# Design review of a nanobody against flavin-dependent thymidylate synthase

The starting design is a 113-residue nanobody (VHH) that has no reliably predicted position on its target, flavin-dependent thymidylate synthase. Every structure and outcome here comes from computation, so statements about binding describe the quality of a modelled interface and have not been tested by experiment.

Target sequence: MKIRLINHPRDPDRICAAAALSCYSREPSAAIFENITDENARKAIAKIVGMGHLSVIEHANFTFSIEGVSRALTHQLVRHRIASYSQQSQRYVSMDRAEYIVPPSIAADPESLRRYEALMDVIWKEYAKLCENAPKEDARYVLPNACNTNITVTMNARELWHFFTLRCCRRAQWEIRKMAWYMLEAARKTSPILFENAGPACVRGPCPEGEYSCGKPVRKGETPSDLDEEVLVGKPSQE

Starting nanobody sequence: QVQLQESGGGLVQAGGSLRLSCAASGNTSRINSMGWYRQAPGKEREFVAAIPRIGSAVYADSVKGRFTISRDNAKNTVYLQMNSLKPEDTAVYYCASVSLGYWGQGTQVTVSS

Modelled complex:
């Protein structure tokens, strides 16, 4: 899995802070943007976010290049509707290399891994044969949910906050949770003020799951060390 | 039409370390997980570790925490870092494709007490 932040505004924290303060200032947002200190930007953003006035952080958009993820992951991801997506097309791009995701629970048992990959080899052989006599858009019907794909996603900072709240939680599916944490780390590097309190709900207070809590709350600014583990037991998180 | 070539075997004292390499060449397009297997004299070949092209590595219980498998997909090469070696680790180590039946020639690892 490779995640790269490929486009963002110049100084996203200052843009959002200037937008927030311009509502209460005689000065235009351009003047506030040029003169605001990091301390005052932090205070302005913290106040607006604390009041629940999240429309202000919609001024910052972030575009990610996502590689080495499953189609099962992208089925979950695209349910976040306040976003733009461009995914690699199986209609026009040949899937001639057998590239697929192996879940950790399958990889953990050598016999399960062997059976999984033996099946994938059969699938790609049959895909290649079908492509000899049928269009790629029809032959792709045999390709599995595990099939590797690439996707480009753009979200504003408000939608990213919502995405990270849902998907950074240990109750989220392991693959999308790993991707969400990598996206959050990249966002923190470019916009530390906007994303300092972003992450699962337990960063901001007690776990909302109560007795269903994972018992491992994430602290502000921390990144979990367990991202390569399947940590979900019981119900699927968000399908 | 795949060739697997192991290297890095040898003699080492107990508690020592070795790094094995396996280079794949030929038509590698269908290879996904690569693995290491070992066979001690008079014993059946046993699983050691495997790594998918995309995903997490898997280990036999006897080597967890001591061995690390890694992969360079651009070089079609798989590595086995063997630390804290024990006399029980003495075997011929084979590189293999997990499901496609391609095997290397093997490399001898000998751990003296």

Residues are numbered sequentially along each chain rather than by an antibody scheme. Each trial makes one edit to the parent, meaning the best design up to that point, and is compared with it.

1. Changing serine 29 to tyrosine in the binder's CDR1 is predicted to be neutral. The edit replaces a small polar side chain with a large aromatic one, which could cover more surface if it had a partner. Neither version settles on the target, however, so there are no dependable contacts to compare. The starting design remains the parent.

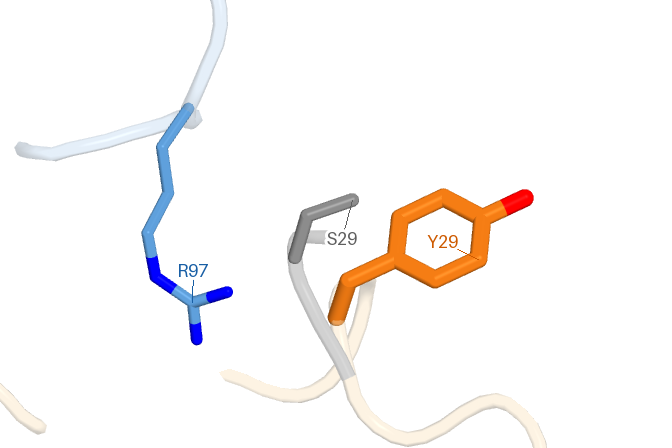
Serine 29 to tyrosine is shown with target Arg97, with the old side chain in gray, the new one in orange and target residues in blue, as in all the close-ups. The close-ups each come from a single predicted structure, whose polar contacts are dashed; only those that persist from model to model count as bonds in the text.

2. Serine 33 to histidine, also in CDR1, is computed to be unfavorable. Histidine can form hydrogen bonds as serine can, but its ring needs considerably more room. The binder's placement is uncertain both before and after the edit, so contacts cannot explain the decline. Ser33 stays.

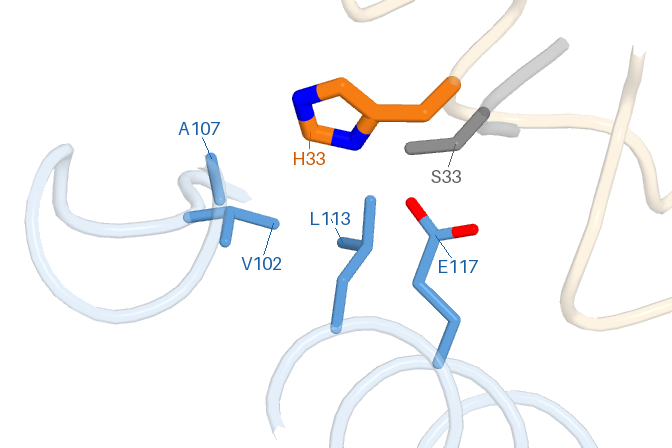
Serine 33 to histidine is shown with target Val102, Ala107, Leu113 and Glu117.

3. In CDR3, serine 99 to aspartate is predicted to be deleterious. A neutral hydroxyl gives way to a negative carboxylate, which is costlier to remove from water and cannot normally donate a hydrogen bond. Again neither design has a trustworthy pose, leaving no specific contact to blame. The edit is dropped.

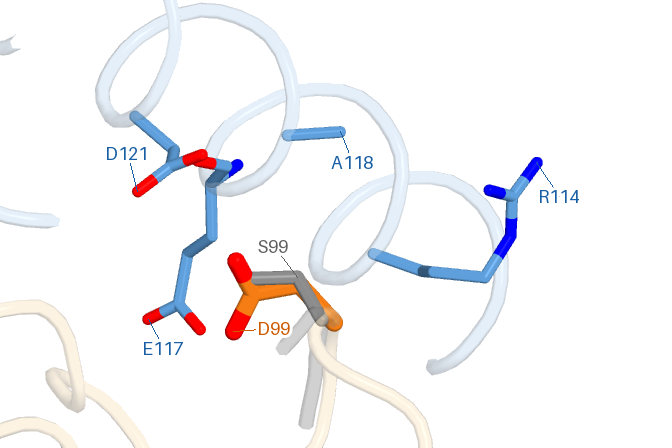
Serine 99 to aspartate is shown with target Arg114, Glu117, Ala118 and Asp121.

4. Serine 33 to threonine in CDR1 is computed to be strongly favorable. Where the parent has no settled position, this design docks against a target helix. The binder's Thr33 rests against target Leu113 and hydrogen-bonds to target Glu117 through both its side chain and its backbone. Threonine keeps serine's hydroxyl and adds a methyl group, a combination that suits a spot where a nonpolar side chain lies one helical turn from an acidic one. A plausible reading of all three residues tried here is that serine offers too little nonpolar surface, histidine has the wrong size or shape, and threonine fits. This design becomes the parent.

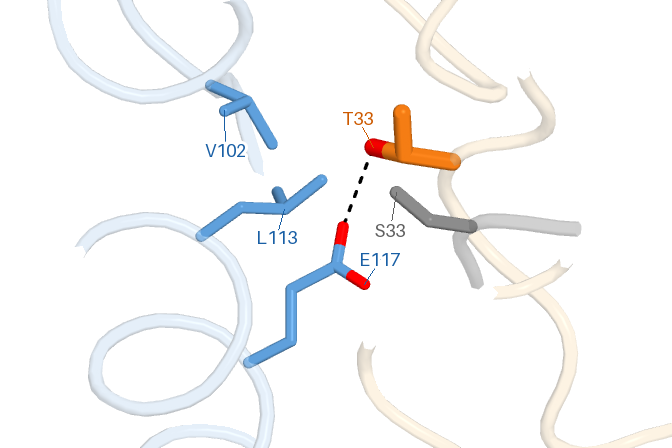
Serine 33 to threonine is shown with target Val102, Leu113 and Glu117.

5. The CDR2 edit alanine 57 to arginine is predicted to be beneficial. Ala57 only grazes target Asp228, and Arg57 does no more, while the binder's neighboring Ser56 loses its hydrogen bond to that same aspartate. The direct contacts therefore do not account for the gain. Asp228 belongs to a very acidic target loop that also carries Asp226, Glu229 and Glu230, so a positive charge nearby may help at a distance, although no salt bridge appears. Arg57 is carried forward with Thr33.

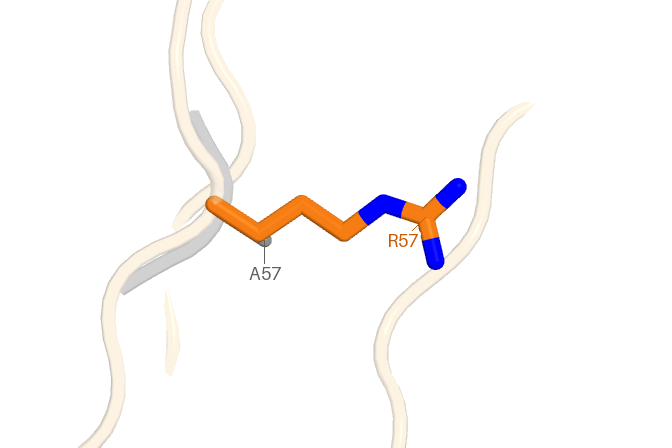
Alanine 57 to arginine is shown, with no target residue near enough to be drawn.

6. Isoleucine 54 to tryptophan, in CDR2, is computed to make no real difference. Ile54 nestles against target Gly68 and Asn148, both in strands, and against Glu99 and Ile101 in a loop. Trp54 keeps the packing with Gly68, Ile101 and Asn148, hydrogen-bonds to Glu99, and forms a backbone-to-backbone hydrogen bond with target Val102. Elsewhere, the binder's Ser56 comes to lie against target Trp174, but its Asn32 loses a hydrogen bond to target Glu117. The site evidently has room for a large ring, and the gains and the loss may roughly cancel. The parent keeps Ile54.

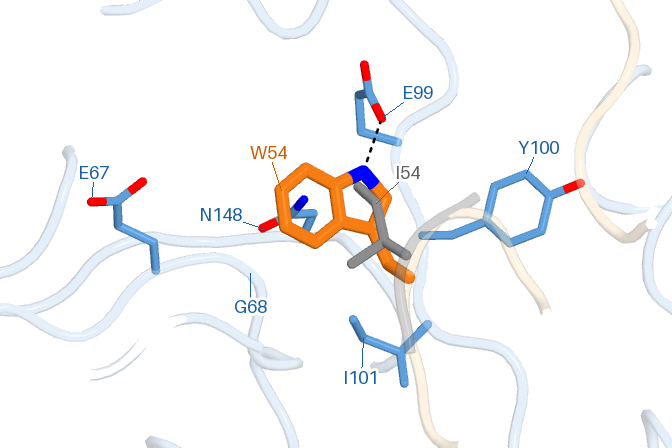
Isoleucine 54 to tryptophan is shown with target Glu67, Gly68, Glu99, Tyr100, Ile101 and Asn148.

7. Replacing tyrosine 59 with arginine in CDR2 is computed to be favorable. Tyr59 has no consistent partner on the target, whereas Arg59 lies along target Glu229 and forms a salt bridge with it. A long, flexible, positive side chain is a natural match for this acidic loop. The edit both removes an aromatic ring and adds a charge, though, and this comparison alone cannot say which matters more. The new parent carries Thr33, Arg57 and Arg59.

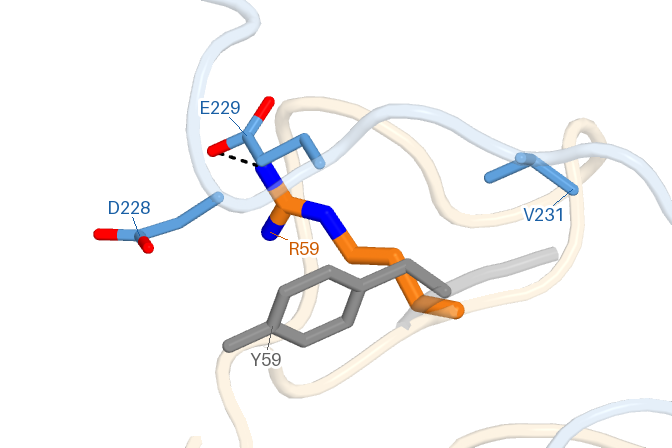
Tyrosine 59 to arginine is shown with target Asp228, Glu229 and Val231.

8. Glycine 55 to arginine, again in CDR2, is predicted to be severely deleterious. In the parent, Gly55 makes only glancing contact with target Ile101 and Lys178. With arginine there, the binder no longer has a dependable pose at all. Glycine takes up almost no space and allows backbone angles that other residues resist, so arginine may crowd the interface or distort the loop. Its charge would also be poorly placed near Lys178. These explanations cannot be separated without a pose, and Gly55 is retained.

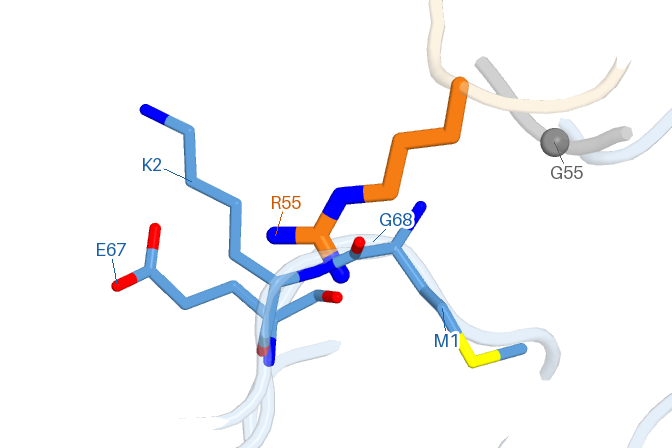
Glycine 55 to arginine is shown with the variant laid onto the parent's pose, together with target Met1, Lys2, Glu67 and Gly68.

9. Proline 52 to glutamine in CDR2 is computed to be unfavorable. Pro52 sits against target Val102, and Gln52 preserves that contact while adding a hydrogen bond to the valine's backbone. The binder's Ser99 also gains a hydrogen bond to the backbone of target Leu113. Against these gains, the binder's Asn32 stops packing with target Glu117, Thr33 loses its backbone hydrogen bond to that glutamate, and Ala50 parts from target Ala107. The binder's Arg30 also ends up near the similarly charged target Lys125. The likely lesson is that proline's compact, rigid ring helps hold the surrounding contacts in register. Pro52 stays.

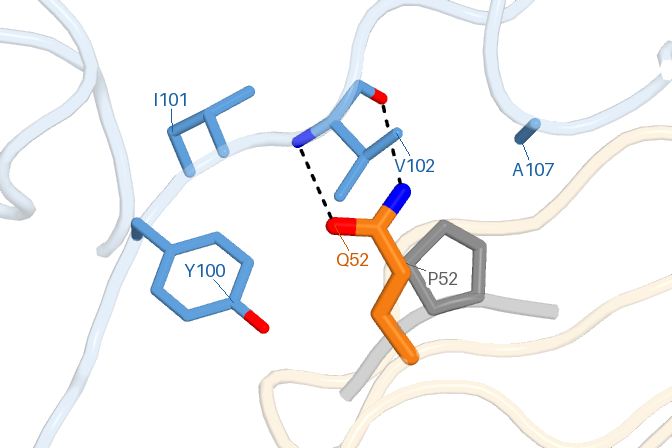
Proline 52 to glutamine is shown with target Tyr100, Ile101, Val102 and Ala107.

10. For arginine 59 to serine in CDR2, the predicted effect is neutral. The salt bridge and packing with target Glu229 both disappear, and Ser59 finds no lasting contact to replace them. This changes the reading of trial 7: if serine does about as well as arginine, the salt bridge is unlikely to be the main reason arginine outperforms tyrosine. Removing the tyrosine may be what counts, although the contacts do not show why. With no advantage to the edit, the parent keeps Arg59.

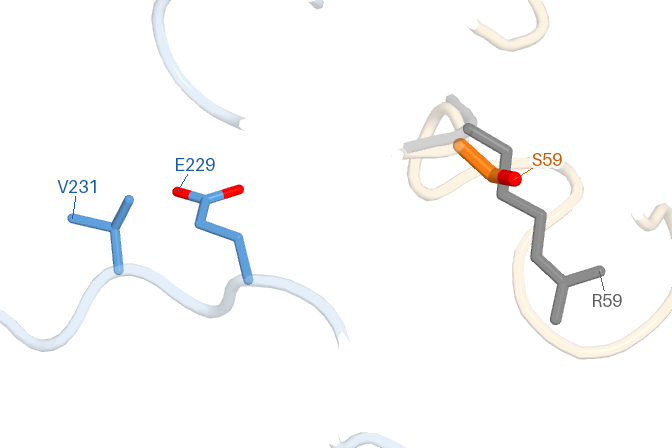
Arginine 59 to serine is shown with target Glu229 and Val231.

11. Isoleucine 54 to serine in CDR2 is predicted to be deleterious. Isoleucine's packing with target Gly68, Glu99, Ile101 and Asn148 is lost, and the short serine merely brushes target Met1, Tyr100 and Ile101. The binder's Ser56 also loses a hydrogen bond to target Lys178. Since tryptophan is tolerated here and serine is not, the site appears to need enough nonpolar bulk to span the target's strands and the adjoining loop. The edit is not kept.

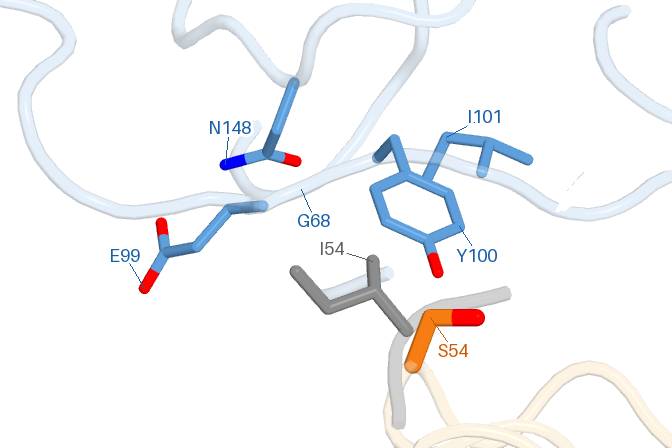
Isoleucine 54 to serine is shown with target Gly68, Glu99, Tyr100, Ile101 and Asn148.

12. Exchanging valine 58 for tyrosine in CDR2 is computed to be unfavorable. Val58 fits against a small nonpolar patch formed by target Pro104, Ala107, Ala108 and Val231. Tyr58 keeps Pro104 and Ala107, gives up the other two, and reaches target Val102, Pro103, Trp174 and Glu229, with a hydrogen bond to the Val102 backbone. The binder's Gly55 gains a backbone-to-backbone hydrogen bond with target Met1, and its Ser56 settles against target Lys178, but its Ala50 loses contact with target Ala107. The larger ring probably shifts CDR2 out of a snug fit, which its wider reach does not make up for. Val58 remains in the parent.

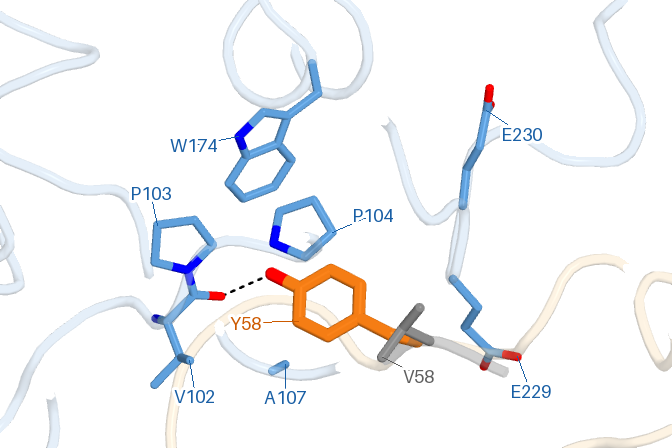
Valine 58 to tyrosine is shown with target Val102, Pro103, Pro104, Ala107, Trp174, Glu229 and Glu230.

13. Isoleucine 54 to phenylalanine in CDR2 is predicted to be neutral. Phe54 still lies against target Glu99, Ile101 and Asn148, loses Gly68, and makes the same backbone-to-backbone hydrogen bond with target Val102 that tryptophan does. Isoleucine, phenylalanine and tryptophan thus perform alike, while serine falls short. This suggests that the site needs to be covered by a sizeable hydrophobic group, with little further reward for extra bulk. The parent is unchanged.

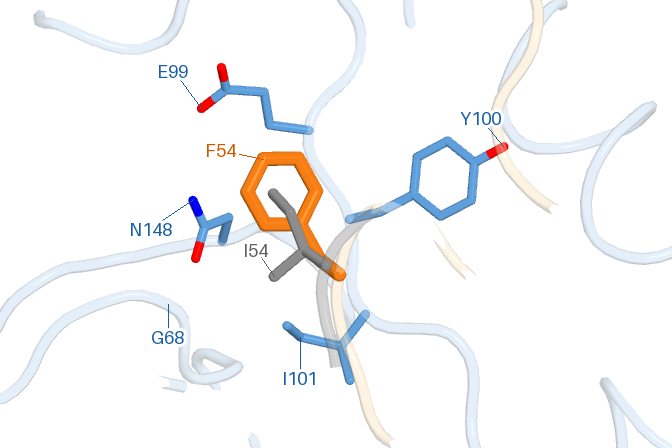
Isoleucine 54 to phenylalanine is shown with target Gly68, Glu99, Tyr100, Ile101 and Asn148.

14. In CDR1, arginine 30 to proline is computed to be unfavorable. Arg30 forms a salt bridge with target Asp121, one helical turn beyond Glu117, whereas Pro30 holds no stable contact with the target. The binder's Asn32 gains a hydrogen bond to target Tyr100, which apparently does not compensate. Losing the charge pair is the simplest explanation, but proline also restricts the backbone and could reshape the loop. Arg30 is kept.

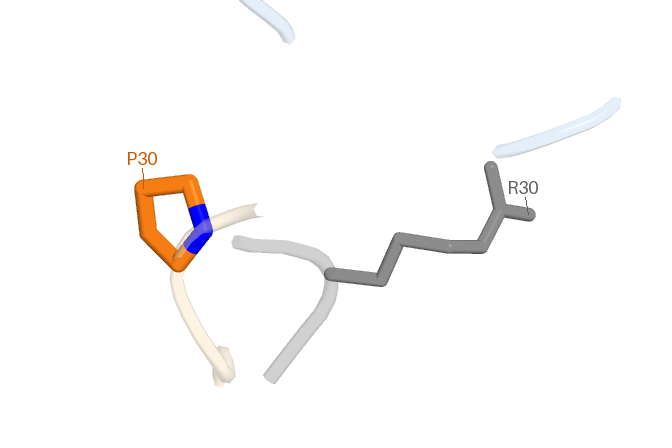
Arginine 30 to proline is shown with the parent laid onto the new pose, and no target residue is near enough to be drawn.

15. Arginine 30 to lysine in CDR1 is computed to leave the interface about as good as before. Lys30 maintains the salt bridge with target Asp121, although it also sits near the positive charge of target Lys125. Taken with the proline result, this suggests that the position benefits from a long, positive side chain and that either basic residue will serve. The parent stands.

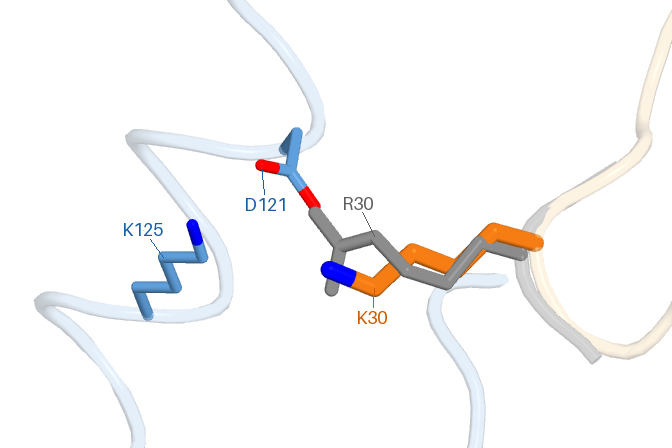
Arginine 30 to lysine is shown with target Asp121 and Lys125.

The best design overall is the one from trial 7, which combines serine 33 to threonine, alanine 57 to arginine and tyrosine 59 to arginine. It is predicted to be far better than the starting design, although confidence in its modelled interface is only moderate.

Final nanobody sequence: QVQLQESGGGLVQAGGSLRLSCAASGNTSRINTMGWYRQAPGKEREFVAAIPRIGSRVRADSVKGRFTISRDNAKNTVYLQMNSLKPEDTAVYYCASVSLGYWGQGTQVTVSS

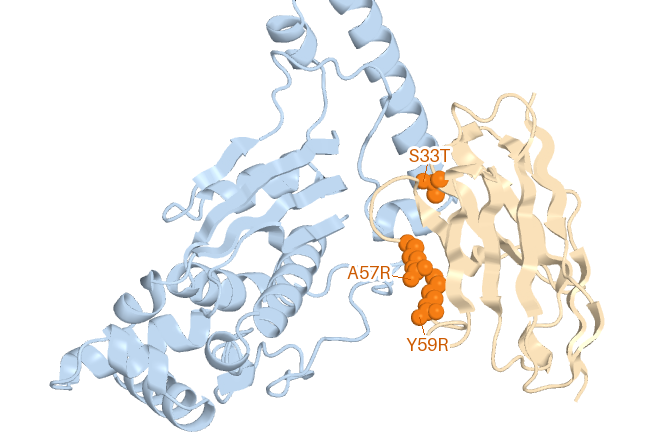
The whole final complex is shown with the target in pale blue, the binder in pale orange and the side chains that differ from the start as orange spheres.

On the target helix running from Pro110 to Asp121, the predictions favor a binder that combines small nonpolar contacts with polar partners for the acidic residues. Threonine at binder position 33 gives the largest gain, meeting both Leu113 and Glu117. The binder's Asn32 and Ser99 also hydrogen-bond to Glu117, which may explain in hindsight why aspartate at position 99 does poorly. Binder position 30 favors arginine or lysine opposite target Asp121, and the binder's Val98 covers target Pro110.

Across the target's nonpolar surface, the predictions favor a close fit from CDR2: a sizeable hydrophobic residue at position 54 against target Ile101 and Asn148, proline at 52 against target Val102, glycine at 55, and compact valine at 58 against target Pro104, Ala107, Ala108 and Val231. The binder's Ala50 and framework Phe47 also contact the two alanines, while its Ser56 meets target Trp174 and Lys178, though none of these three is edited. Near the acidic loop, arginine is preferred to alanine at binder position 57, and arginine or serine serves at 59. The binder's Arg53 lies near target Arg97, a possible repulsion that remains untested.

The predictions argue against histidine at binder position 33, aspartate at 99, proline at 30, glutamine at 52, serine at 54, tyrosine at 58 or 59, and especially arginine at 55. They also give little reason to pursue a new hydrogen bond when it comes at the expense of the existing contacts with target Glu117 and Ala107.